# Nanobody substitutions against ribosome-binding factor A

Target sequence: MLAGKRAGRVGDQILKEVADLLMRKVKDPRVQGVTLSGIDLGNDLKMAKVYYSLIGGPAEIQKAQSGLESAKGFIKREVGRSLGLKYLPEILFKYDPSLAQGDHMEKIFEKIKKDEARAGTRSPDRSGQTDLQEPDDE

Starting nanobody, numbered sequentially along the chain: QVQLQESGGGLVQPGGSLRLSCAASGFYFSFRAMYWVRQAPEKGLEWVSTINSYGNIAYYKDSVKGRFTVSRDNAKNTLYLQMNSLKPEDAAQYYCARINLGENPKLYRGQGTQVTVSS

A model of the two together, with the target as the first chain:
Amino acid sequence: MLAGKRAGRVGDQILKEVADLLMRKVKDPRVQGVTLSGIDLGNDLKMAKVYYSLIGGPAEIQKAQSGLESAKGFIKREVGRSLGLKYLPEILFKYDPSLAQGDHMEKIFEKIKKDEARAGTRSPDRSGQTDLQEPDDE
Amino acid sequence: QVQLQESGGGLVQPGGSLRLSCAASGFYFSFRAMYWVRQAPEKGLEWVSTINSYGNIAYYKDSVKGRFTVSRDNAKNTLYLQMNSLKPEDAAQYYCARINLGENPKLYRGQGTQVTVSS
Repeated sequence: MLAGKRAGRVGDQILKEVADLLMRKVKDPRVQGVTLSGIDLGNDLKMAKVYYSLIGGPAEIQKAQSGLESAKGFIKREVGRSLGLKYLPEILFKYDPSLAQGDHMEKIFEKIKKDEARAGTRSPDRSGQTDLQEPDDE
Repeated sequence: QVQLQESGGGLVQPGGSLRLSCAASGFYFSFRAMYWVRQAPEKGLEWVSTINSYGNIAYYKDSVKGRFTVSRDNAKNTLYLQMNSLKPEDAAQYYCARINLGENPKLYRGQGTQVTVSS
């Protein structure tokens, strides 16, 4: 199993659990309206960057960030318990403006285009030889 | 593996309508924001619309606002784009996308579906 694929699967599971907790268990009014947009979990499974957005201006974003920080310990504990993780990852909540700003999306597309050009020697997939064959392959 | 399959494209006259669909699998669709992007010949990839994971917040490129409506059915793992009042400048290959954000953003998309607008 490539480390990046395991981190991707575990990241998806963490995102699901965080979303469930925010919806069902975290009652802080400052996080109402928060919507998760993605996760970037390091290959060593120690740091999870959880991206979010919401309807609102800077003041609402600041309140949401504070509410998420206040709930972080609870969220880490519940995620670790639910997924049976050997070590609890550090969770960083990052506001994601891209859901609200089209010109920001154009910048993201340019970065993806440049990164793909620079990584021209990396194969996008590896058929025929490589990856572990598991029932839960993505 | 992330799999996205677009459908519903076709040829319409200016002012016509199309509804695009996207079947998603290989990831937890209901917990991800989803995107529509498009690419016209000899042009770069262009953002069209974003919808949050719950489906209650949507954003649109200014040139399609009021004409296009993005929606999702999380029970069916399906993303939709209703396109009304189509213009020749809307002609493009349309892609359903998931974007992992972060320091190294990555775009996952399907094969796309072609929308052609001609008189």

All structures and binding changes here come from computational prediction, not from measurement.

## A to F at position 33, S to I at 53, L to K at 101

Problem: With these substitutions, would the binder hold the target more firmly?

Solution: No, about as firmly as the start, by prediction. Binder F33 adds contacts with target T35, L36 and S37, and binder K101 forms a salt bridge with target D96. Binder Y28 loses target K16, perhaps offsetting these gains. The starting design stays.

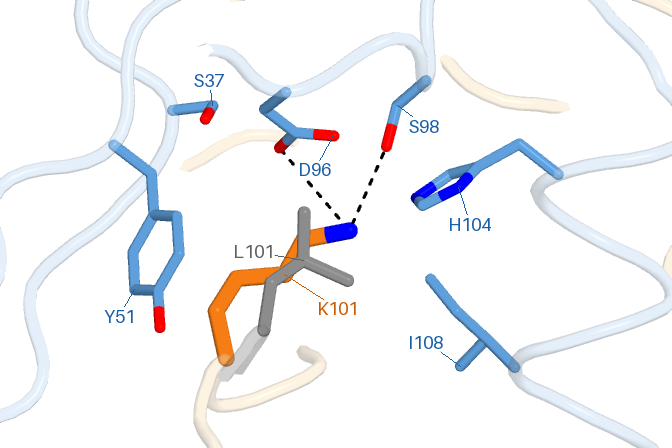
L to K at position 101 near target Y51, D96 and S98, with the old side chain gray, the new one orange and target residues blue. The close-ups each come from a single predicted structure, whose polar contacts are dashed; the discussion ignores those that don't recur across predictions.

## L to F at position 101

Problem: What does this CDR3 substitution do to binding?

Solution: Nothing notable; predicted binding holds steady. The ring rests against target S98, M105 and I108, where leucine makes little contact. However, the pose shifts and binder E46 approaches the like-charged target E106. Leucine stays.

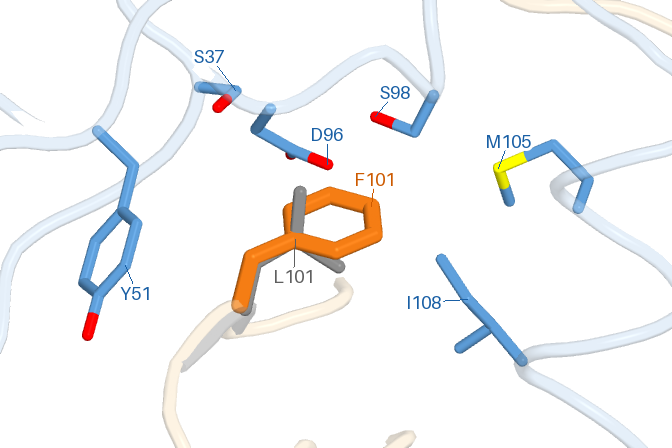
L to F at position 101, near target S98, M105 and I108.

## I to Y at position 99, E to W at 103, P to M at 105

Problem: This candidate and the starting design bind about equally. True or false?

Solution: False; it is predicted to bind worse and is dropped. Originally, binder I99 touches target F109, binder E103 pairs with target K49, and binder P105 meets target I108, K111 and I112. The candidate cannot be placed reliably, so contacts cannot identify the cause.

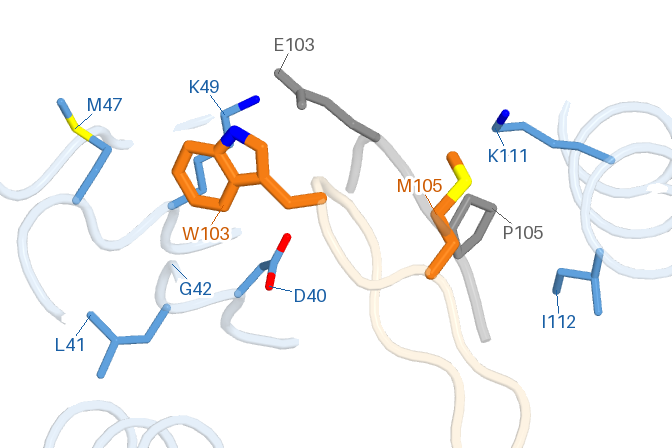
E to W at position 103 and P to M at 105, near target K49, K111 and I112.

## R to F at position 32, Y to R at 54, I to A at 57

Problem: Is this combination favorable for binding?

Solution: Yes, the prediction is favorable, and all three carry forward. Binder F32 nestles against target L15, A19 and L36, whereas arginine only grazes target L15 and G38. Binder R54 makes little contact, and binder A57 still touches target I55. An uncharged ring plausibly suits the hydrophobic patch, but no substitution can be credited alone.

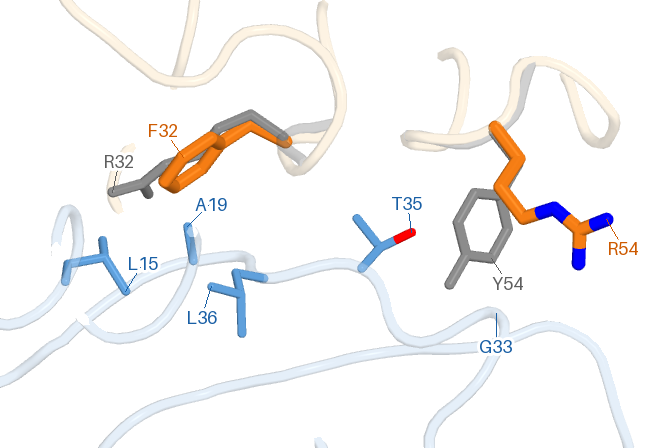
R to F at position 32 and Y to R at 54, near target L15, A19, G33 and L36, with the old binder laid onto the new pose.

## F to H at position 31

Problem: Is this substitution neutral for binding?

Solution: Yes, it is predicted to be neutral. Histidine keeps target A19 and M23 but loses target L22 and a backbone hydrogen bond with L36, while binder L107 gains target F109. The site seems to tolerate a more polar ring. Phenylalanine stays.

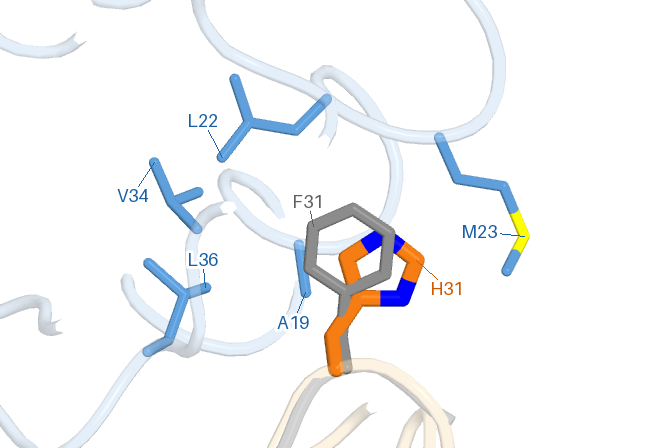
F to H at position 31, near target A19, L22 and M23.

## Y to R at position 28, F to Y at 32, G to E at 102

Problem: Is this candidate a downgrade from the best design so far?

Solution: Yes, a predicted downgrade, so it is set aside. It alters both binder Y28 and F32, which lie against the target helix around A19, and puts an acid where binder G102 skirts target D40. Any of these could hurt, but without a dependable pose the cause remains open.

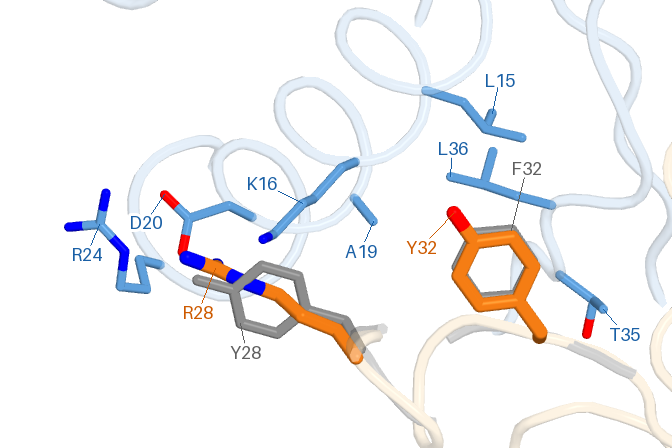
Y to R at position 28 and F to Y at 32, near target L15, A19 and D20, with the candidate laid onto the earlier pose.

## L to F at position 101, on the updated binder

Problem: Would phenylalanine here now give a firmer hold?

Solution: No, the expected hold is about the same. Both residues touch target S37 and I108 and form a backbone hydrogen bond with S37. The ring also reaches target M105, to no apparent benefit. Leucine stays.

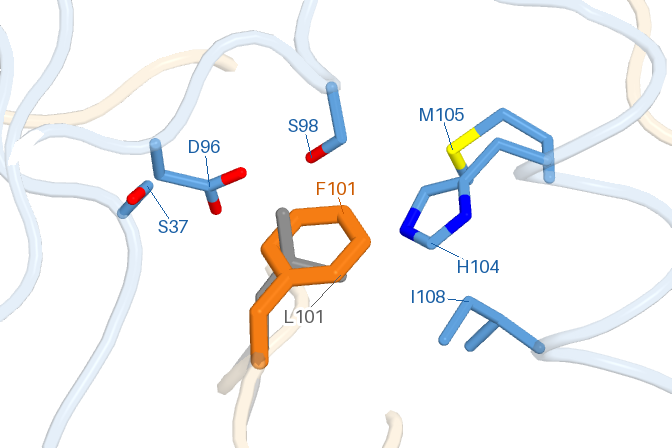
L to F at position 101, near target S37, M105 and I108.

## Y to L at position 28

Problem: What does leucine here do to binding?

Solution: Predicted binding holds steady. Tyrosine lies along target A19, D20 and M23 and hydrogen-bonds to D20; leucine keeps only A19. This suggests that tyrosine's extra contacts bring little net benefit. The substitution is not kept.

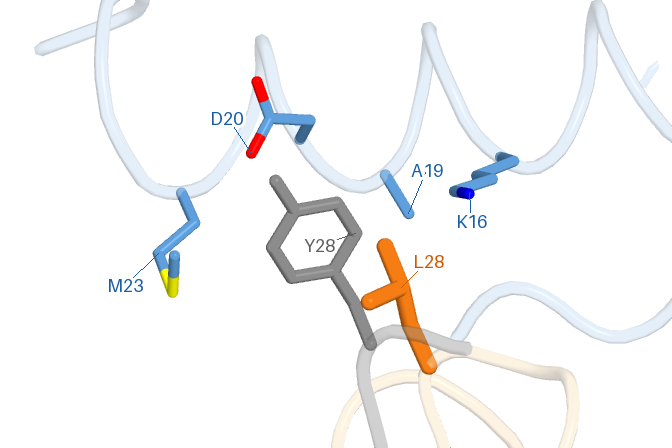
Y to L at position 28, near target A19, D20 and M23.

## F to Y at position 32, A to F at 33, N to L at 100

Problem: This candidate binds about as well as the best design so far. True or false?

Solution: False; its computed binding is worse, and it is dropped. Binder F33 gains contacts, but the pose shifts and binder Y32 loses phenylalanine's close fit against target L15, A19 and L36. Binder L100 also lacks asparagine's hydrogen bond to the backbone of target I39. These effects cannot be separated here.

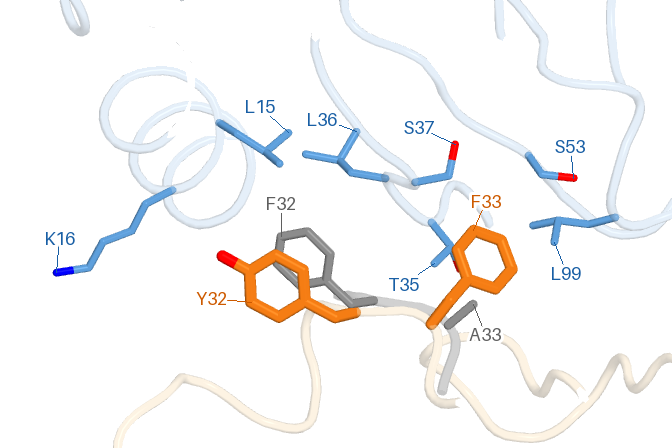
A to F at position 33 and F to Y at 32, near target L15, T35, L36 and S37.

## N to E at position 100

Problem: Is glutamate here a neutral change?

Solution: Yes, neutral in the prediction. It gives up the hydrogen bond to target I39 and sits near the negative target D12, but gains contact with target L15, which may compensate. That hydrogen bond appears dispensable. Asparagine stays.

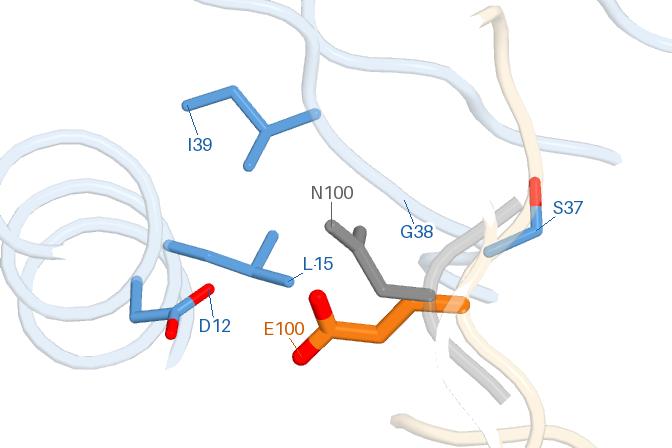
N to E at position 100, near target D12, L15 and I39.

## S to N at position 53, A to L at 57, P to R at 105

Problem: Could you say whether these substitutions favor binding?

Solution: They are predicted to be unfavorable, and none is kept. Binder N53 preserves the hydrogen bonds to target T35, and binder L57 still meets target I55. Binder R105, however, loses proline's close contact with target I108, K111 and I112. That is a plausible cause, though binder F32, Y35 and N100 also lose contacts.

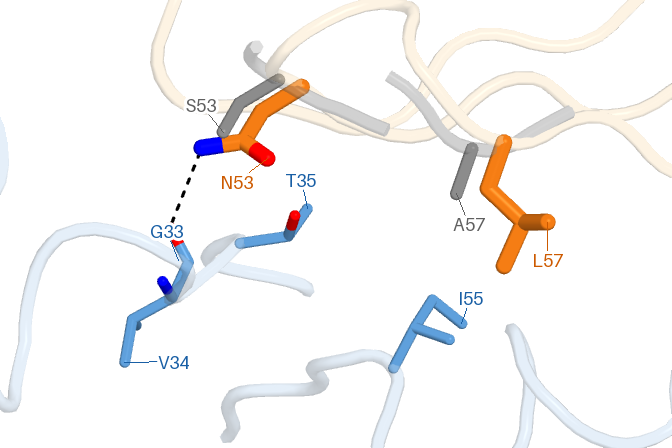
S to N at position 53 and A to L at 57, near target V34, T35 and I55.

## Y to A at position 28

Problem: Should this candidate be considered a downgrade?

Solution: No, it is a large predicted upgrade and becomes the best design so far. Alanine keeps target A19 and M23 while giving up D20. The pose shifts, and new hydrogen bonds join binder S53 to the backbone of target V34, and binder N100 to target D12. Since leucine brings no gain here, a very small side chain may be what lets the binder settle differently.

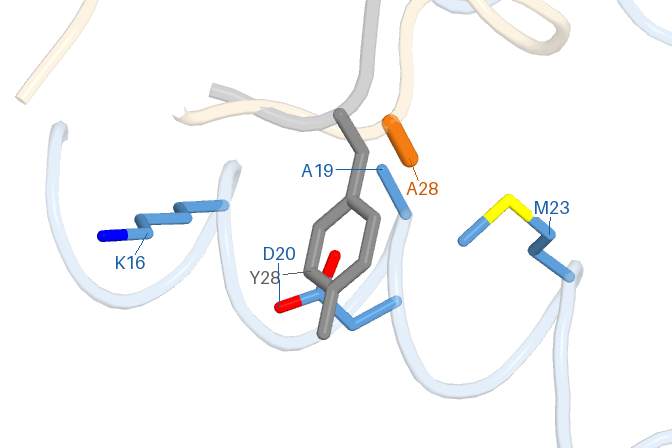
Y to A at position 28, near target A19, D20 and M23.

## F to Y at position 32

Problem: With tyrosine as the only substitution, would the binder hold on more firmly?

Solution: No, far less firmly, according to the prediction. The ring keeps target L15 and A19 but loses L36, and binder L45 loses target F109. The added hydroxyl probably fits this hydrophobic patch poorly, consistent with both earlier candidates that carry it. Phenylalanine stays.

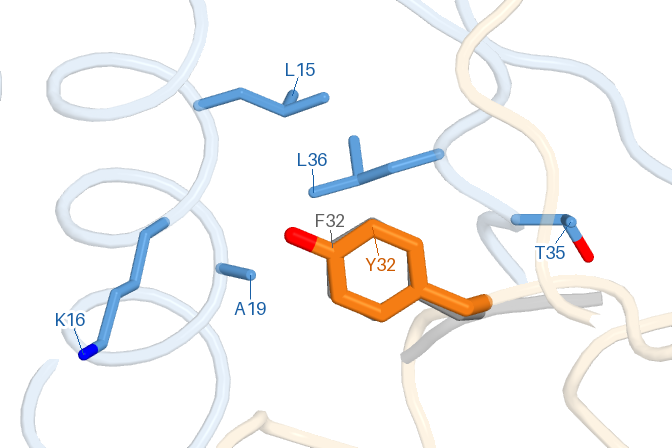
F to Y at position 32, near target L15, A19 and L36.

## Y to F at position 59

Problem: What does removing this hydroxyl do to binding?

Solution: Nothing notable happens to modelled binding. The ring still meets target A100 and adds target L99, so the hydroxyl seems unimportant in this pose. Tyrosine stays.

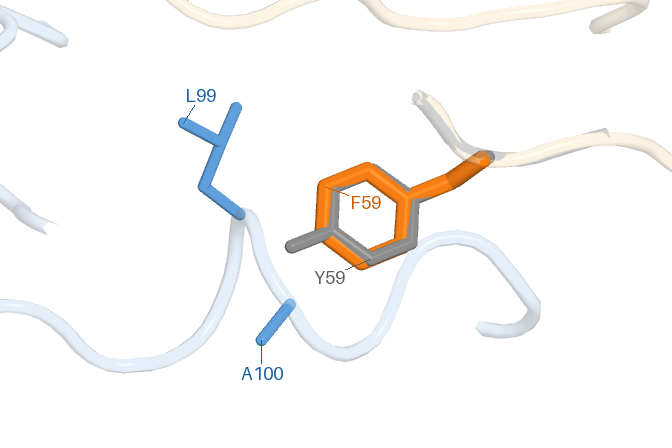
Y to F at position 59, near target L99 and A100.

## A to Y at position 33

Problem: This candidate and the best design so far bind about equally. True or false?

Solution: False; it is predicted to bind far better and carries forward. Alanine touches only target L99. Tyrosine spreads across target T35, S37, S53 and A100, hydrogen-bonds to target S53, and pairs backbone to backbone with target L36. The pose shifts, and binder T50 gains a hydrogen bond to the backbone of target A100.

The ring probably fills space against the target's strands while its hydroxyl finds a partner. Phenylalanine appears here only alongside other substitutions, so the hydroxyl's share is uncertain.

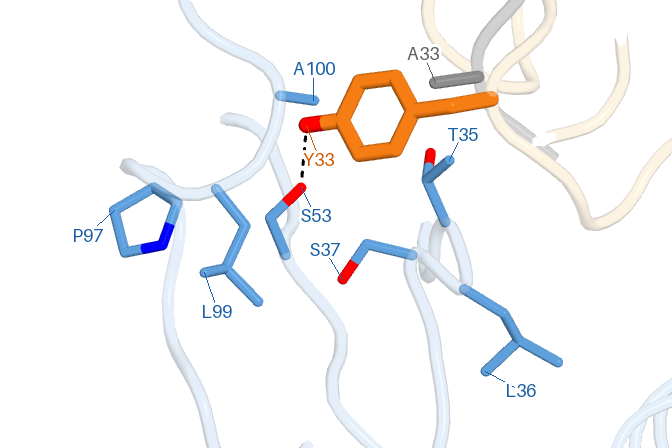
A to Y at position 33, near target T35, L36, S37, S53 and A100.

## S to T at position 53

Problem: Is threonine at this CDR2 position favorable?

Solution: No, it is predicted to be strongly unfavorable. Binder S53 hydrogen-bonds to target V34 and T35, whereas threonine makes no lasting contact. The pose shifts, and binder F27 and A28 lose their contacts on the target helix. There may be no room for the extra methyl group. Serine stays.

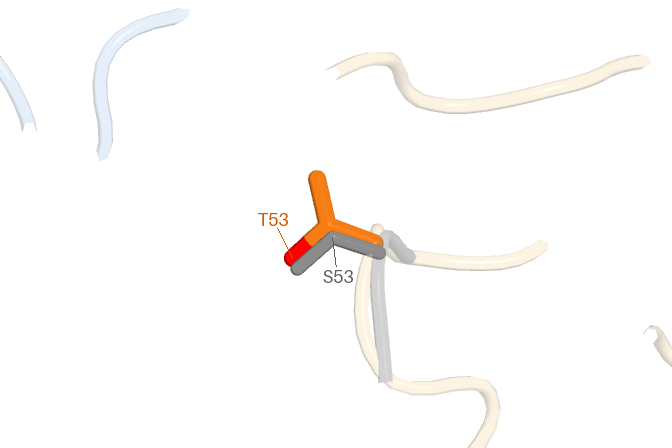
S to T at position 53, with the old binder laid onto the new pose and no target residue close enough to draw.

## R to K at position 98

Problem: Is this exchange of positive residues neutral?

Solution: Yes, it is expected to be neutral. Lysine loses arginine's salt bridge with target D12 but also eases the close approach to the positive target K16. The two effects may cancel. Arginine stays.

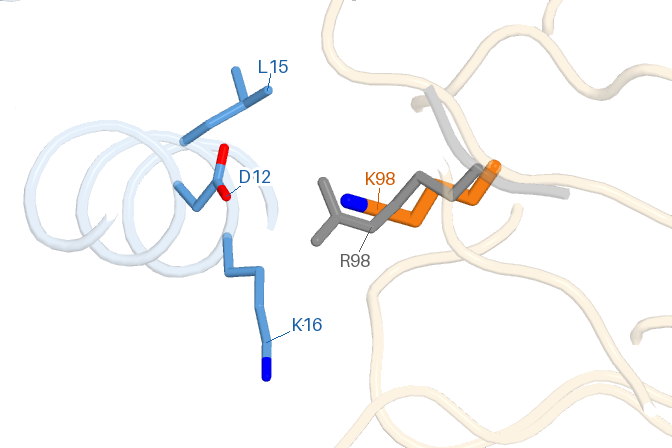
R to K at position 98, near target D12 and K16.

## S to I at position 53

Problem: Does isoleucine here count as a downgrade?

Solution: Yes, a large predicted downgrade, so serine stays. Isoleucine touches target T35 but loses all of serine's hydrogen bonds. Again the pose shifts, and binder F27 and A28 lose their helix contacts. Like threonine, isoleucine branches next to the backbone, which may crowd this site. The first candidate carries it without a net loss, so the penalty may depend on the surrounding residues and pose.

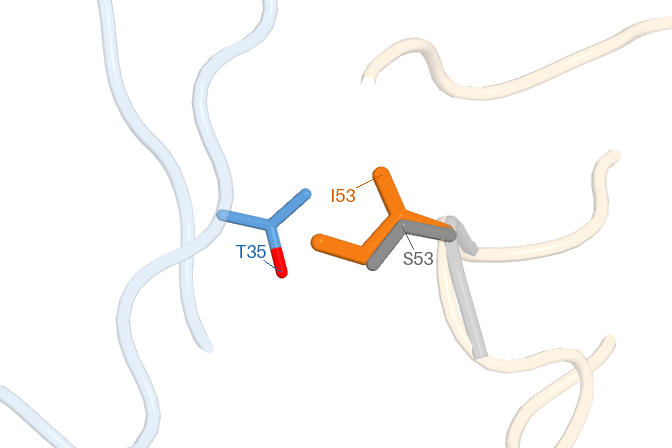
S to I at position 53, near target T35, with the old binder laid onto the new pose.

## The resulting design

The best design overall carries Y to A at position 28, R to F at 32, A to Y at 33, Y to R at 54 and I to A at 57. It is predicted to bind far better than the start.

Final sequence: QVQLQESGGGLVQPGGSLRLSCAASGFAFSFFYMYWVRQAPEKGLEWVSTINSRGNAAYYKDSVKGRFTVSRDNAKNTLYLQMNSLKPEDAAQYYCARINLGENPKLYRGQGTQVTVSS

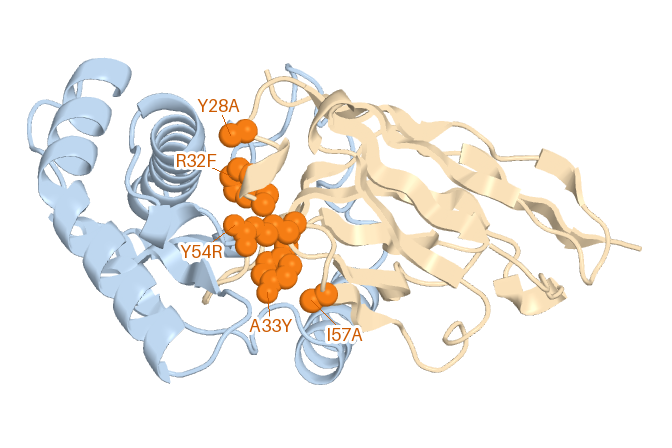
The whole final complex, with the target pale blue, the binder pale orange and side chains that differ from the start as orange spheres.

## What this target wants from a binder

The clearest predicted preferences lie in CDR1: a small alanine at binder position 28 against target A19 and M23, a nonpolar ring at 32 against target L15, A19 and L36, and tyrosine at 33 across the target's strands. At binder position 53, the predictions favor a small, polar serine that hydrogen-bonds to target V34 and T35.

Binder V37, L45, W47, I99 and L107 provide a hydrophobic surface for target F109, although none is tested alone. Binder positions 31, 59, 98, 100 and 101 tolerate the single substitutions tried, without gaining from them.

The predictions argue against tyrosine at binder position 32, threonine or isoleucine at 53, and, less certainly, replacing proline at 105. They favor matching size and polarity to each site over simply adding contacts.